Side chain substitutions in a minibinder against a helix-turn-helix protein

The target was a helix-turn-helix protein from Betaproteobacteria: METEVNQPFTPLALETRSAIPTDAAAHHLNRKPQTLRAWACLENGAIRPIRINGRLAWPVAAIRALLNGDAQ

The starting minibinder was: SNPFERIHKKYLSKMRNASSSPKLKAFYQKQIEKAEKIGNDEQAWKQLLQEIVEYVDANDSEVTQRETDLLNEFIERFDRLLRSLREERRRAAQ

Computed backbone of the complex, before any changes:
Amino acid sequence: METEVNQPFTPLALETRSAIPTDAAAHHLNRKPQTLRAWACLENGAIRPIRINGRLAWPVAAIRALLNGDAQ
Amino acid sequence: SNPFERIHKKYLSKMRNASSSPKLKAFYQKQIEKAEKIGNDEQAWKQLLQEIVEYVDANDSEVTQRETDLLNEFIERFDRLLRSLREERRRAAQ
Repeated sequence: METEVNQPFTPLALETRSAIPTDAAAHHLNRKPQTLRAWACLENGAIRPIRINGRLAWPVAAIRALLNGDAQ
Repeated sequence: SNPFERIHKKYLSKMRNASSSPKLKAFYQKQIEKAEKIGNDEQAWKQLLQEIVEYVDANDSEVTQRETDLLNEFIERFDRLLRSLREERRRAAQ
């Protein structure tokens, strides 16, 4: 089955990748992509991304941990 | 002017012109004025960018898509500048 490029992101519970692109990570965190890009360059955000070939990748384990610990 | 000031003024001016919100236009103008006073303080440039992103995010309902696109490009250009300067410092320390 073919789908459009802008289909909904994989639900976090079903995500099997260890790290995901900025737009997917922003979606799961209910944030704008620019917020995550700012976290990456200012190194002051809730999640530290990694760079793979110059592109940001956001560890899924860290996203899950943040969402589970939202209460502080 | 220095490259941080050029990047900030370029994108803040474009975002100001793209905005239909008097509140956001005034904010971008104030940030331009701050940028003209920073000089060579890298941490102050980072702080200014953080303030811009936080304010735009807090006022998302008034932000146009054009402003969002400009802000994403702005952050990418700022990041490239920071990484370039860090690489220069690394080579100089060898």

All structures and outcomes below were predicted by computation, and none was tested experimentally.

The first mutant combined Leu49Asn and Asp57Tyr, and was predicted to bind much more weakly than the starting design, which remained the incumbent. Both sites lay in the binder's third helix, where Leu49 had grazed the target's Cys41 and Leu42, and Asp57 had hydrogen bonded to its Gln34 and Thr35. The mutant could not be placed reliably. A bulky ring may have disrupted those bonds, or polar asparagine may have suited a hydrophobic site poorly.

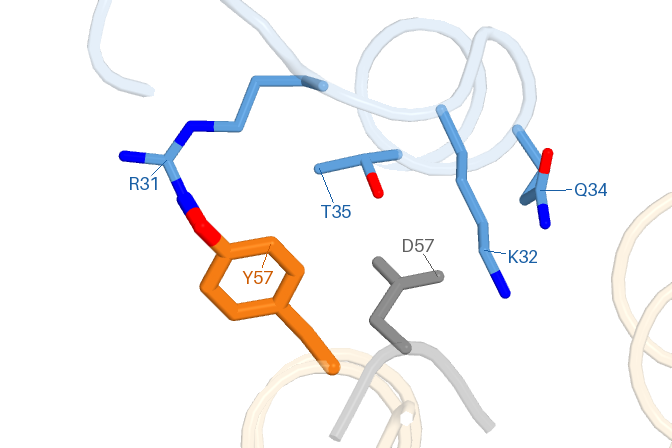
Asp57Tyr near target Arg31, Lys32, Gln34 and Thr35, with the old side chain gray, the new one orange and target residues blue. Here and below, any dashes link polar atoms that lie close in one sampled model; a bond that most other predictions lack is treated as absent in the text.

After Lys46Val and Thr68Tyr, the modelled interface was plausibly far less stable. Lys46, in the third helix, had rested against the target's Leu42, while Thr68, in the fourth, had only brushed its Gln34. No dependable binding geometry emerged, so the loss could not be assigned to either the shorter valine or the larger tyrosine.

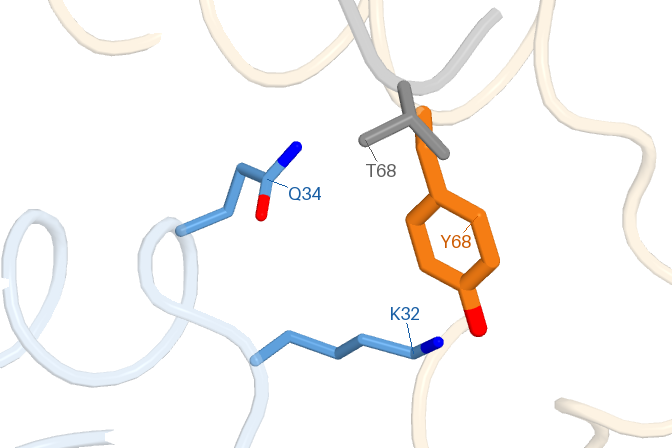
Thr68Tyr near target Lys32 and Gln34.

With Asn72Tyr and Phe78Trp, both in the fourth helix, the predicted association seemed to deteriorate. Asn72 had touched the target's Gln34 and hydrogen bonded to its Arg37, whereas tyrosine merely lay against Arg37. Tryptophan kept phenylalanine's contact with target Cys41 and reached Leu42, but binder Asp79 lost its salt bridge to target Arg51. The added bulk, even with a new salt bridge from binder Asp57 to target Arg31, apparently did not repay the lost polar contacts.

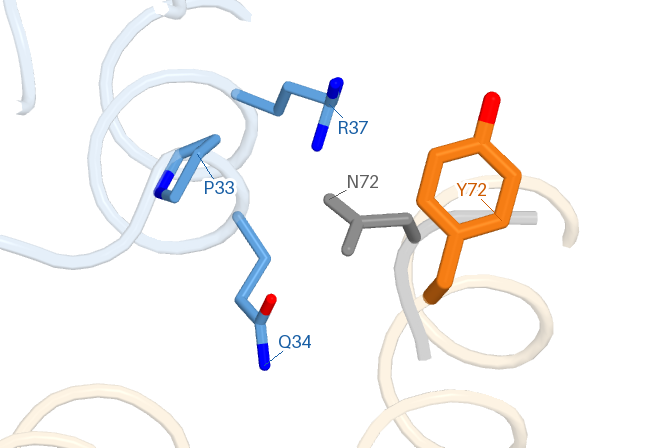
Asn72Tyr near target Pro33, Gln34 and Arg37.

The mutant carrying Leu49Lys and Asp60Glu was predicted to bind far more weakly than the incumbent, and its placement was uncertain. Asp60, in the third helix, had formed a salt bridge with the target's Lys32. Glutamate preserved that charge with a longer reach, so replacing hydrophobic Leu49 with a charged residue was perhaps the more disruptive change.

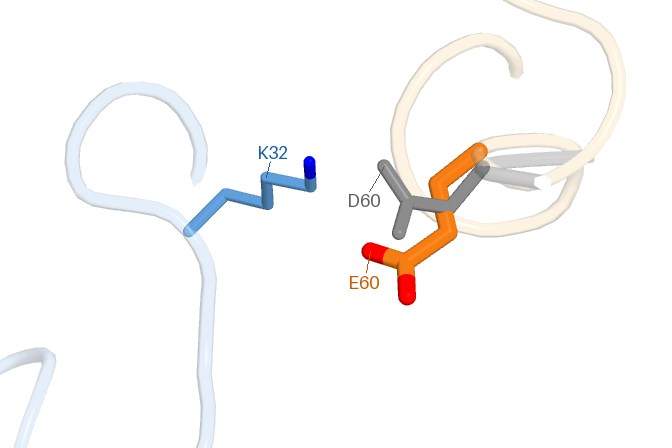
Asp60Glu near target Lys32.

The computed interface after Asn72Gln and Arg83Glu was plausibly less stable. In principle, glutamate in the fourth helix could have relieved repulsion between binder Arg83 and target Arg51, while glutamine lengthened the amide that had bonded to target Arg37. The model gave no trustworthy arrangement in which to check either effect.

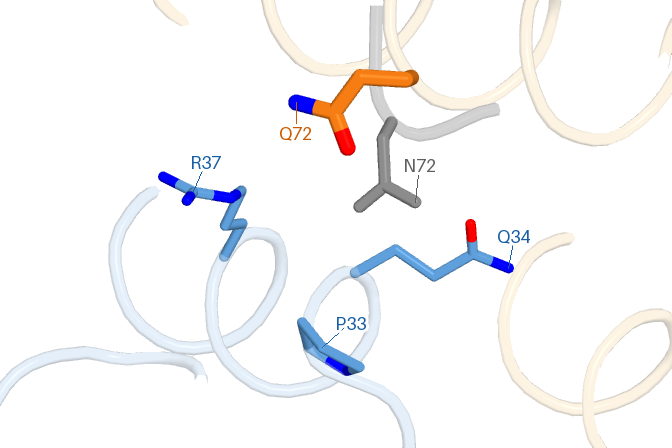
Asn72Gln near target Pro33, Gln34 and Arg37.

With Lys46Arg and Leu49Ala, the modelled association seemed to deteriorate sharply, again without a reliable placement. Arginine kept the positive charge beside the target's Leu42, while alanine removed most of a hydrophobic side chain. Every mutant lacking Leu49 had now fared badly, hinting that it mattered more than its light contact implied, perhaps by supporting the binder's fold.

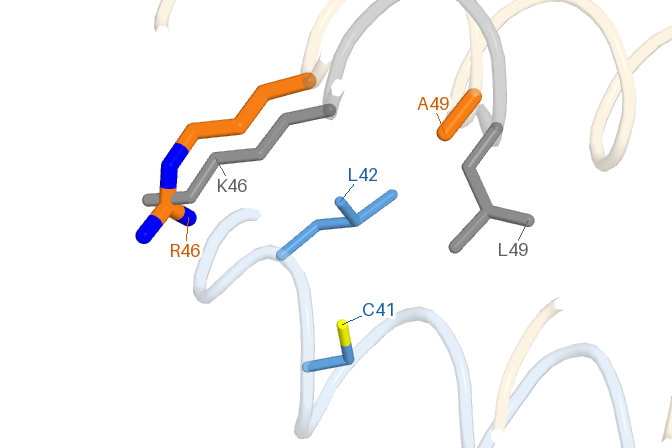
Lys46Arg and Leu49Ala near target Cys41 and Leu42.

The Lys46Pro and Arg83Lys mutant was predicted to bind about as strongly as the incumbent and was not kept. Proline only skimmed the target's Leu42 and Asn44, and Lys83 made no steady contact, ending the close approach of like charges at target Arg51. Binder Asp79 lost its salt bridge to Arg51 while binder Glu54 gained one to target Arg31, so gains and losses may have cancelled.

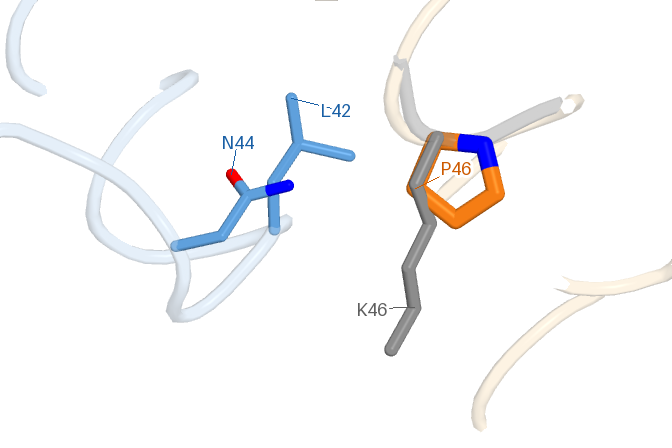
Lys46Pro near target Leu42 and Asn44, with the old binder laid onto the new pose.

After Ile75Gln and Phe78Leu, the predicted interface was plausibly less stable. Ile75, in the fourth helix, had nestled against the target's Gln34, Arg37 and Ala38. Glutamine added a hydrogen bond to the Gln34 backbone but left Ala38. Leucine hardly reached target Cys41, although binder Leu82 now met it. The new bond probably could not make up for poorer hydrophobic packing.

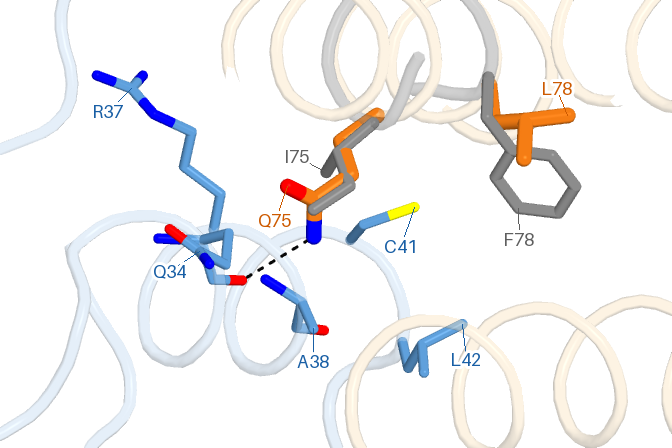
Ile75Gln and Phe78Leu near target Gln34, Arg37, Ala38, Cys41 and Leu42.

With Val53Leu and Asp60Gln, the computed association seemed to weaken. Val53, in the third helix, had fitted against the target's Gln34 and Ala38, but the larger leucine only grazed its Ala38 and Leu42. Neutral glutamine gave up the salt bridge to target Lys32, and binder Phe78 left target Cys41. Leucine may have been too long to let the helices sit closely.

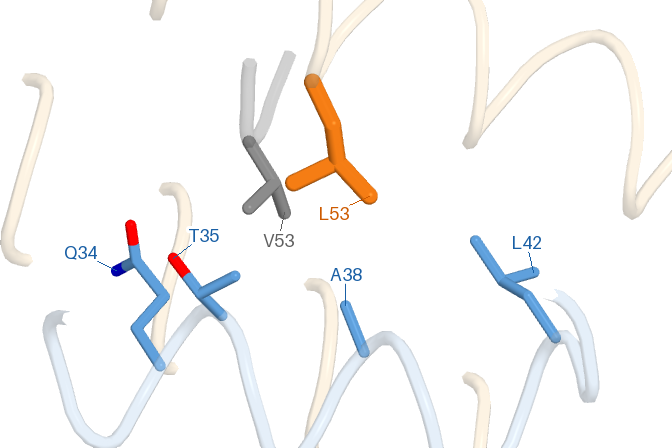
Val53Leu near target Gln34, Thr35, Ala38 and Leu42.

Ile75Tyr with Phe78Trp gave a binder predicted to bind more weakly than the incumbent. Tyrosine met the same target residues as isoleucine, Gln34, Arg37 and Ala38, and tryptophan stayed on target Cys41. Binder Lys46 even gained a salt bridge to target Glu43, so the contacts did not explain the decline.

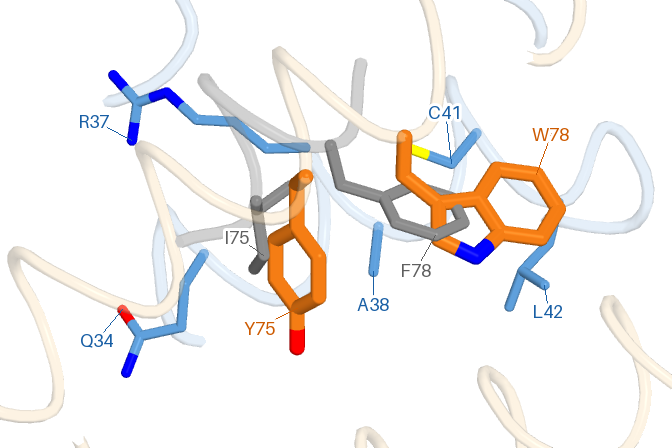
Ile75Tyr and Phe78Trp near target Gln34, Arg37, Ala38, Cys41 and Leu42.

The modelled interface after Asp60Lys and Asp79His was plausibly more stable, and this mutant became the incumbent. Both aspartates had formed salt bridges, to the target's Lys32 and Arg51 respectively. Lys60 instead lay along Lys32 and hydrogen bonded to the backbone of target Asn30, while His79, in the fourth helix, kept contact with target Cys41. Binder Glu54 gained bonds to target Arg31 and Trp39, and binder Arg83 no longer sat close to Arg51. These wider adjustments may have outweighed the lost bridges.

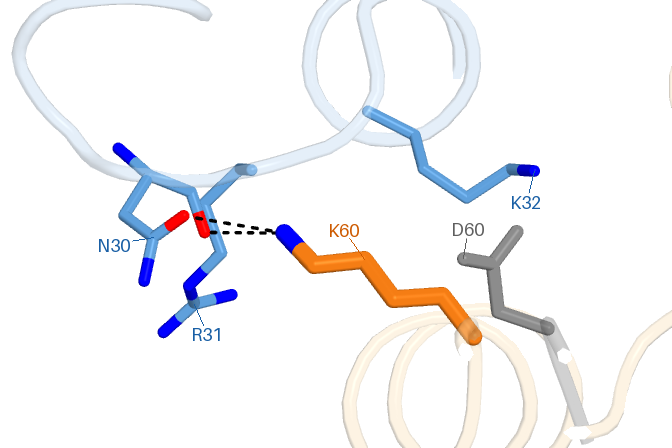
Asp60Lys near target Asn30, Arg31 and Lys32.

With Asp57Leu and Ile75Phe, the predicted association seemed to deteriorate greatly, and the binder could not be positioned with confidence. In the incumbent, Asp57 had hydrogen bonded to the target's Thr35 and Lys32 backbone, which leucine's side chain cannot do. Phenylalanine also brought a rigid ring where Ile75 had met the small target Ala38. Either change could have spoiled the fit.

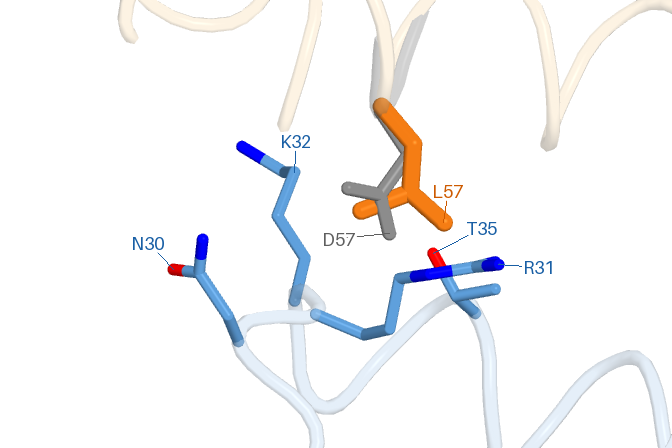
Asp57Leu near target Asn30, Arg31, Lys32 and Thr35, with the mutant laid onto the earlier design's pose.

The mutant with Asp57Asn and Lys60Thr was predicted to bind more strongly than the incumbent and replaced it. Asparagine, similar in size to aspartate but neutral, hydrogen bonded to the target's Gln34 and Thr35. Threonine stayed against target Lys32, losing the Asn30 bond but removing a positive charge beside that lysine. Binder Asn72 gained hydrogen bonds to target Arg37 and the Gln34 backbone, suggesting better seating around Gln34, although binder Glu54 lost its salt bridge.

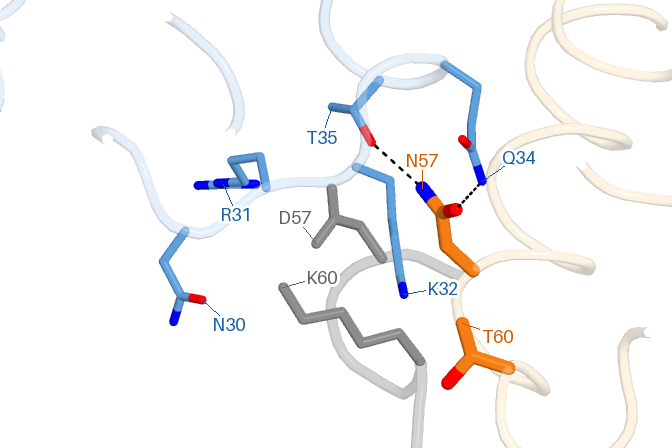
Asp57Asn and Lys60Thr near target Asn30, Arg31, Lys32, Gln34 and Thr35.

After Glu76Asp and His79Tyr, the computed interface was plausibly much less stable. Glu76, in the fourth helix, had formed a salt bridge with the target's Arg37, which the shorter aspartate apparently could not reach. His79 had touched target Ala40 and Cys41 and hydrogen bonded to Arg51. Tyrosine leaned on Cys41 and Arg51 without that bond, so both substitutions cost a polar link to an arginine.

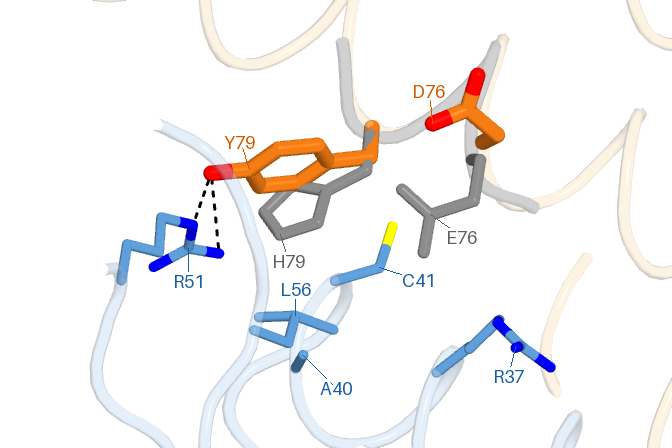
His79Tyr and Glu76Asp near target Arg37, Ala40, Cys41, Arg51 and Leu56.

With Thr60Asp and Arg86Lys, the modelled association seemed to improve, making this mutant the incumbent. Aspartate kept threonine's contact with the target's Lys32 and restored the original salt bridge. Lys86, in the fourth helix, made no steady contact where arginine had paired with target Glu43. The restored bridge was the likelier source of the gain, though it was not tested alone.

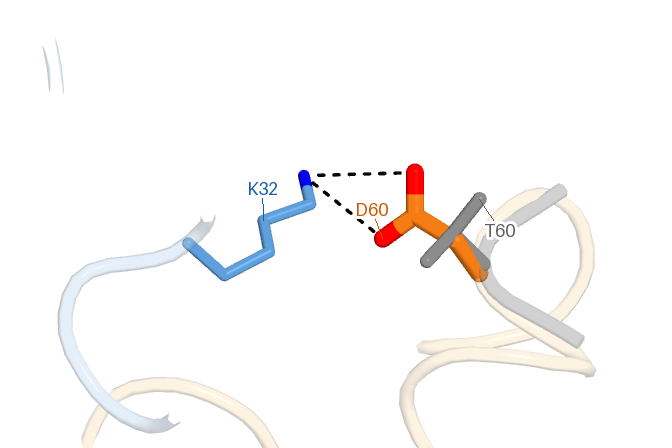
Thr60Asp near target Lys32.

The Lys46Arg and Ile75Met mutant was predicted to bind much more weakly than the incumbent. Arginine added a hydrogen bond to the backbone of target Leu42. Methionine kept contact with target Arg37 and reached Ala38 and Cys41, but left Gln34. Binder Asn57, Leu71 and Asn72 also lost interactions with Gln34, suggesting that new contacts elsewhere were a poor exchange for the grip on that residue.

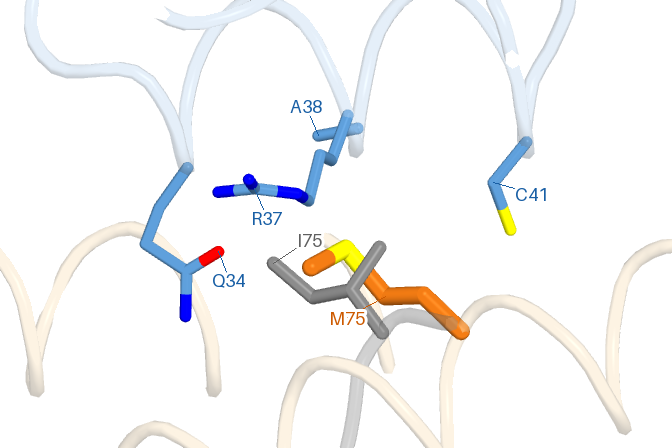
Ile75Met near target Gln34, Arg37, Ala38 and Cys41.

After His8Phe and His79Asp, the predicted interface was plausibly as stable as before, and the incumbent stayed. Position 8, in the binder's first helix, had no steady target contact with either side chain. Asp79 remained on target Cys41, left Ala40, and exchanged histidine's hydrogen bond to Arg51 for a salt bridge. Either residue therefore seemed an adequate partner for that arginine.

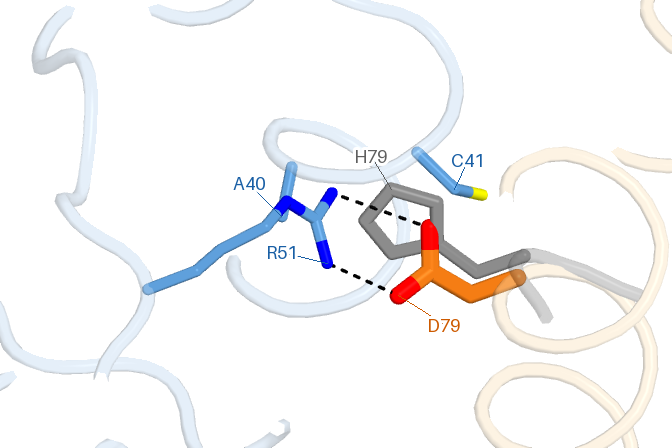
His79Asp near target Ala40, Cys41 and Arg51.

With Ser20Asp and Asn57Asp, the computed association seemed to deteriorate. Position 20 lay in a binder loop and made no steady target contact before or after. Asp57 kept asparagine's hydrogen bonds to the target's Gln34 and Thr35, although binder Val53 lost contact with Gln34. This hinted that the neutral amide fitted better, but an indirect effect of the loop substitution remained possible.

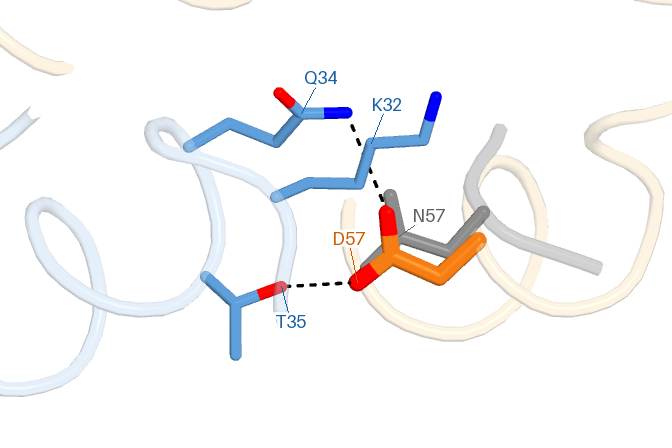
Asn57Asp near target Lys32, Gln34 and Thr35.

The best design overall was the incumbent established by Thr60Asp and Arg86Lys. It differed from the start by Asp57Asn, Asp79His and Arg86Lys, position 60 having returned to aspartate, and was predicted to bind far more strongly, with a confidently modelled interface.

Its sequence was: SNPFERIHKKYLSKMRNASSSPKLKAFYQKQIEKAEKIGNDEQAWKQLLQEIVEYVNANDSEVTQRETDLLNEFIERFHRLLRSLKEERRRAAQ

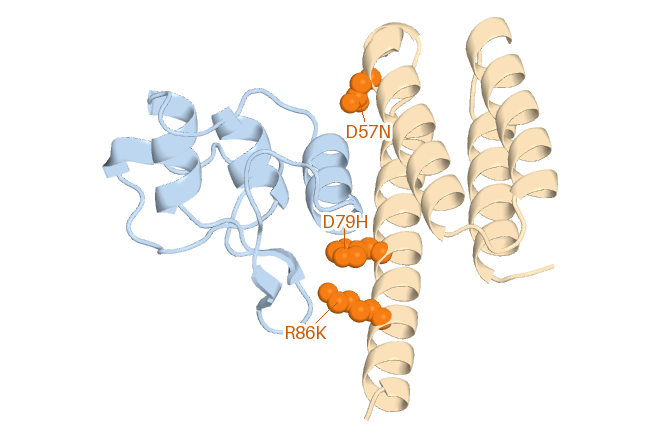
The final complex, with the target pale blue, the binder pale orange and side chains that differ from the start as orange spheres.

The predictions favored a binder whose third and fourth helices closely gripped the target helix running from Pro33 to Leu42, especially Gln34 and Arg37. Small polar side chains served best at binder positions 57 and 72, with asparagines hydrogen bonding to target Gln34 and Thr35 and to Gln34 and Arg37, respectively. Around them, the preferred nonpolar residues were binder Val53, Leu71 and Ile75 against target Gln34 and its neighbours, Phe78 against target Cys41, and Leu49 despite its light contact.

At the edges, the predictions favored glutamate at binder position 76 to reach target Arg37, histidine or aspartate at 79 for target Arg51, and aspartate at 60 for target Lys32, although lysine and threonine were tolerated there. They disfavored mutants that replaced Leu49 or Ile75, enlarged positions 53, 57, 72 or 78, or loosened the hold on target Gln34. Because substitutions always came in pairs, these preferences remained inferences about each position.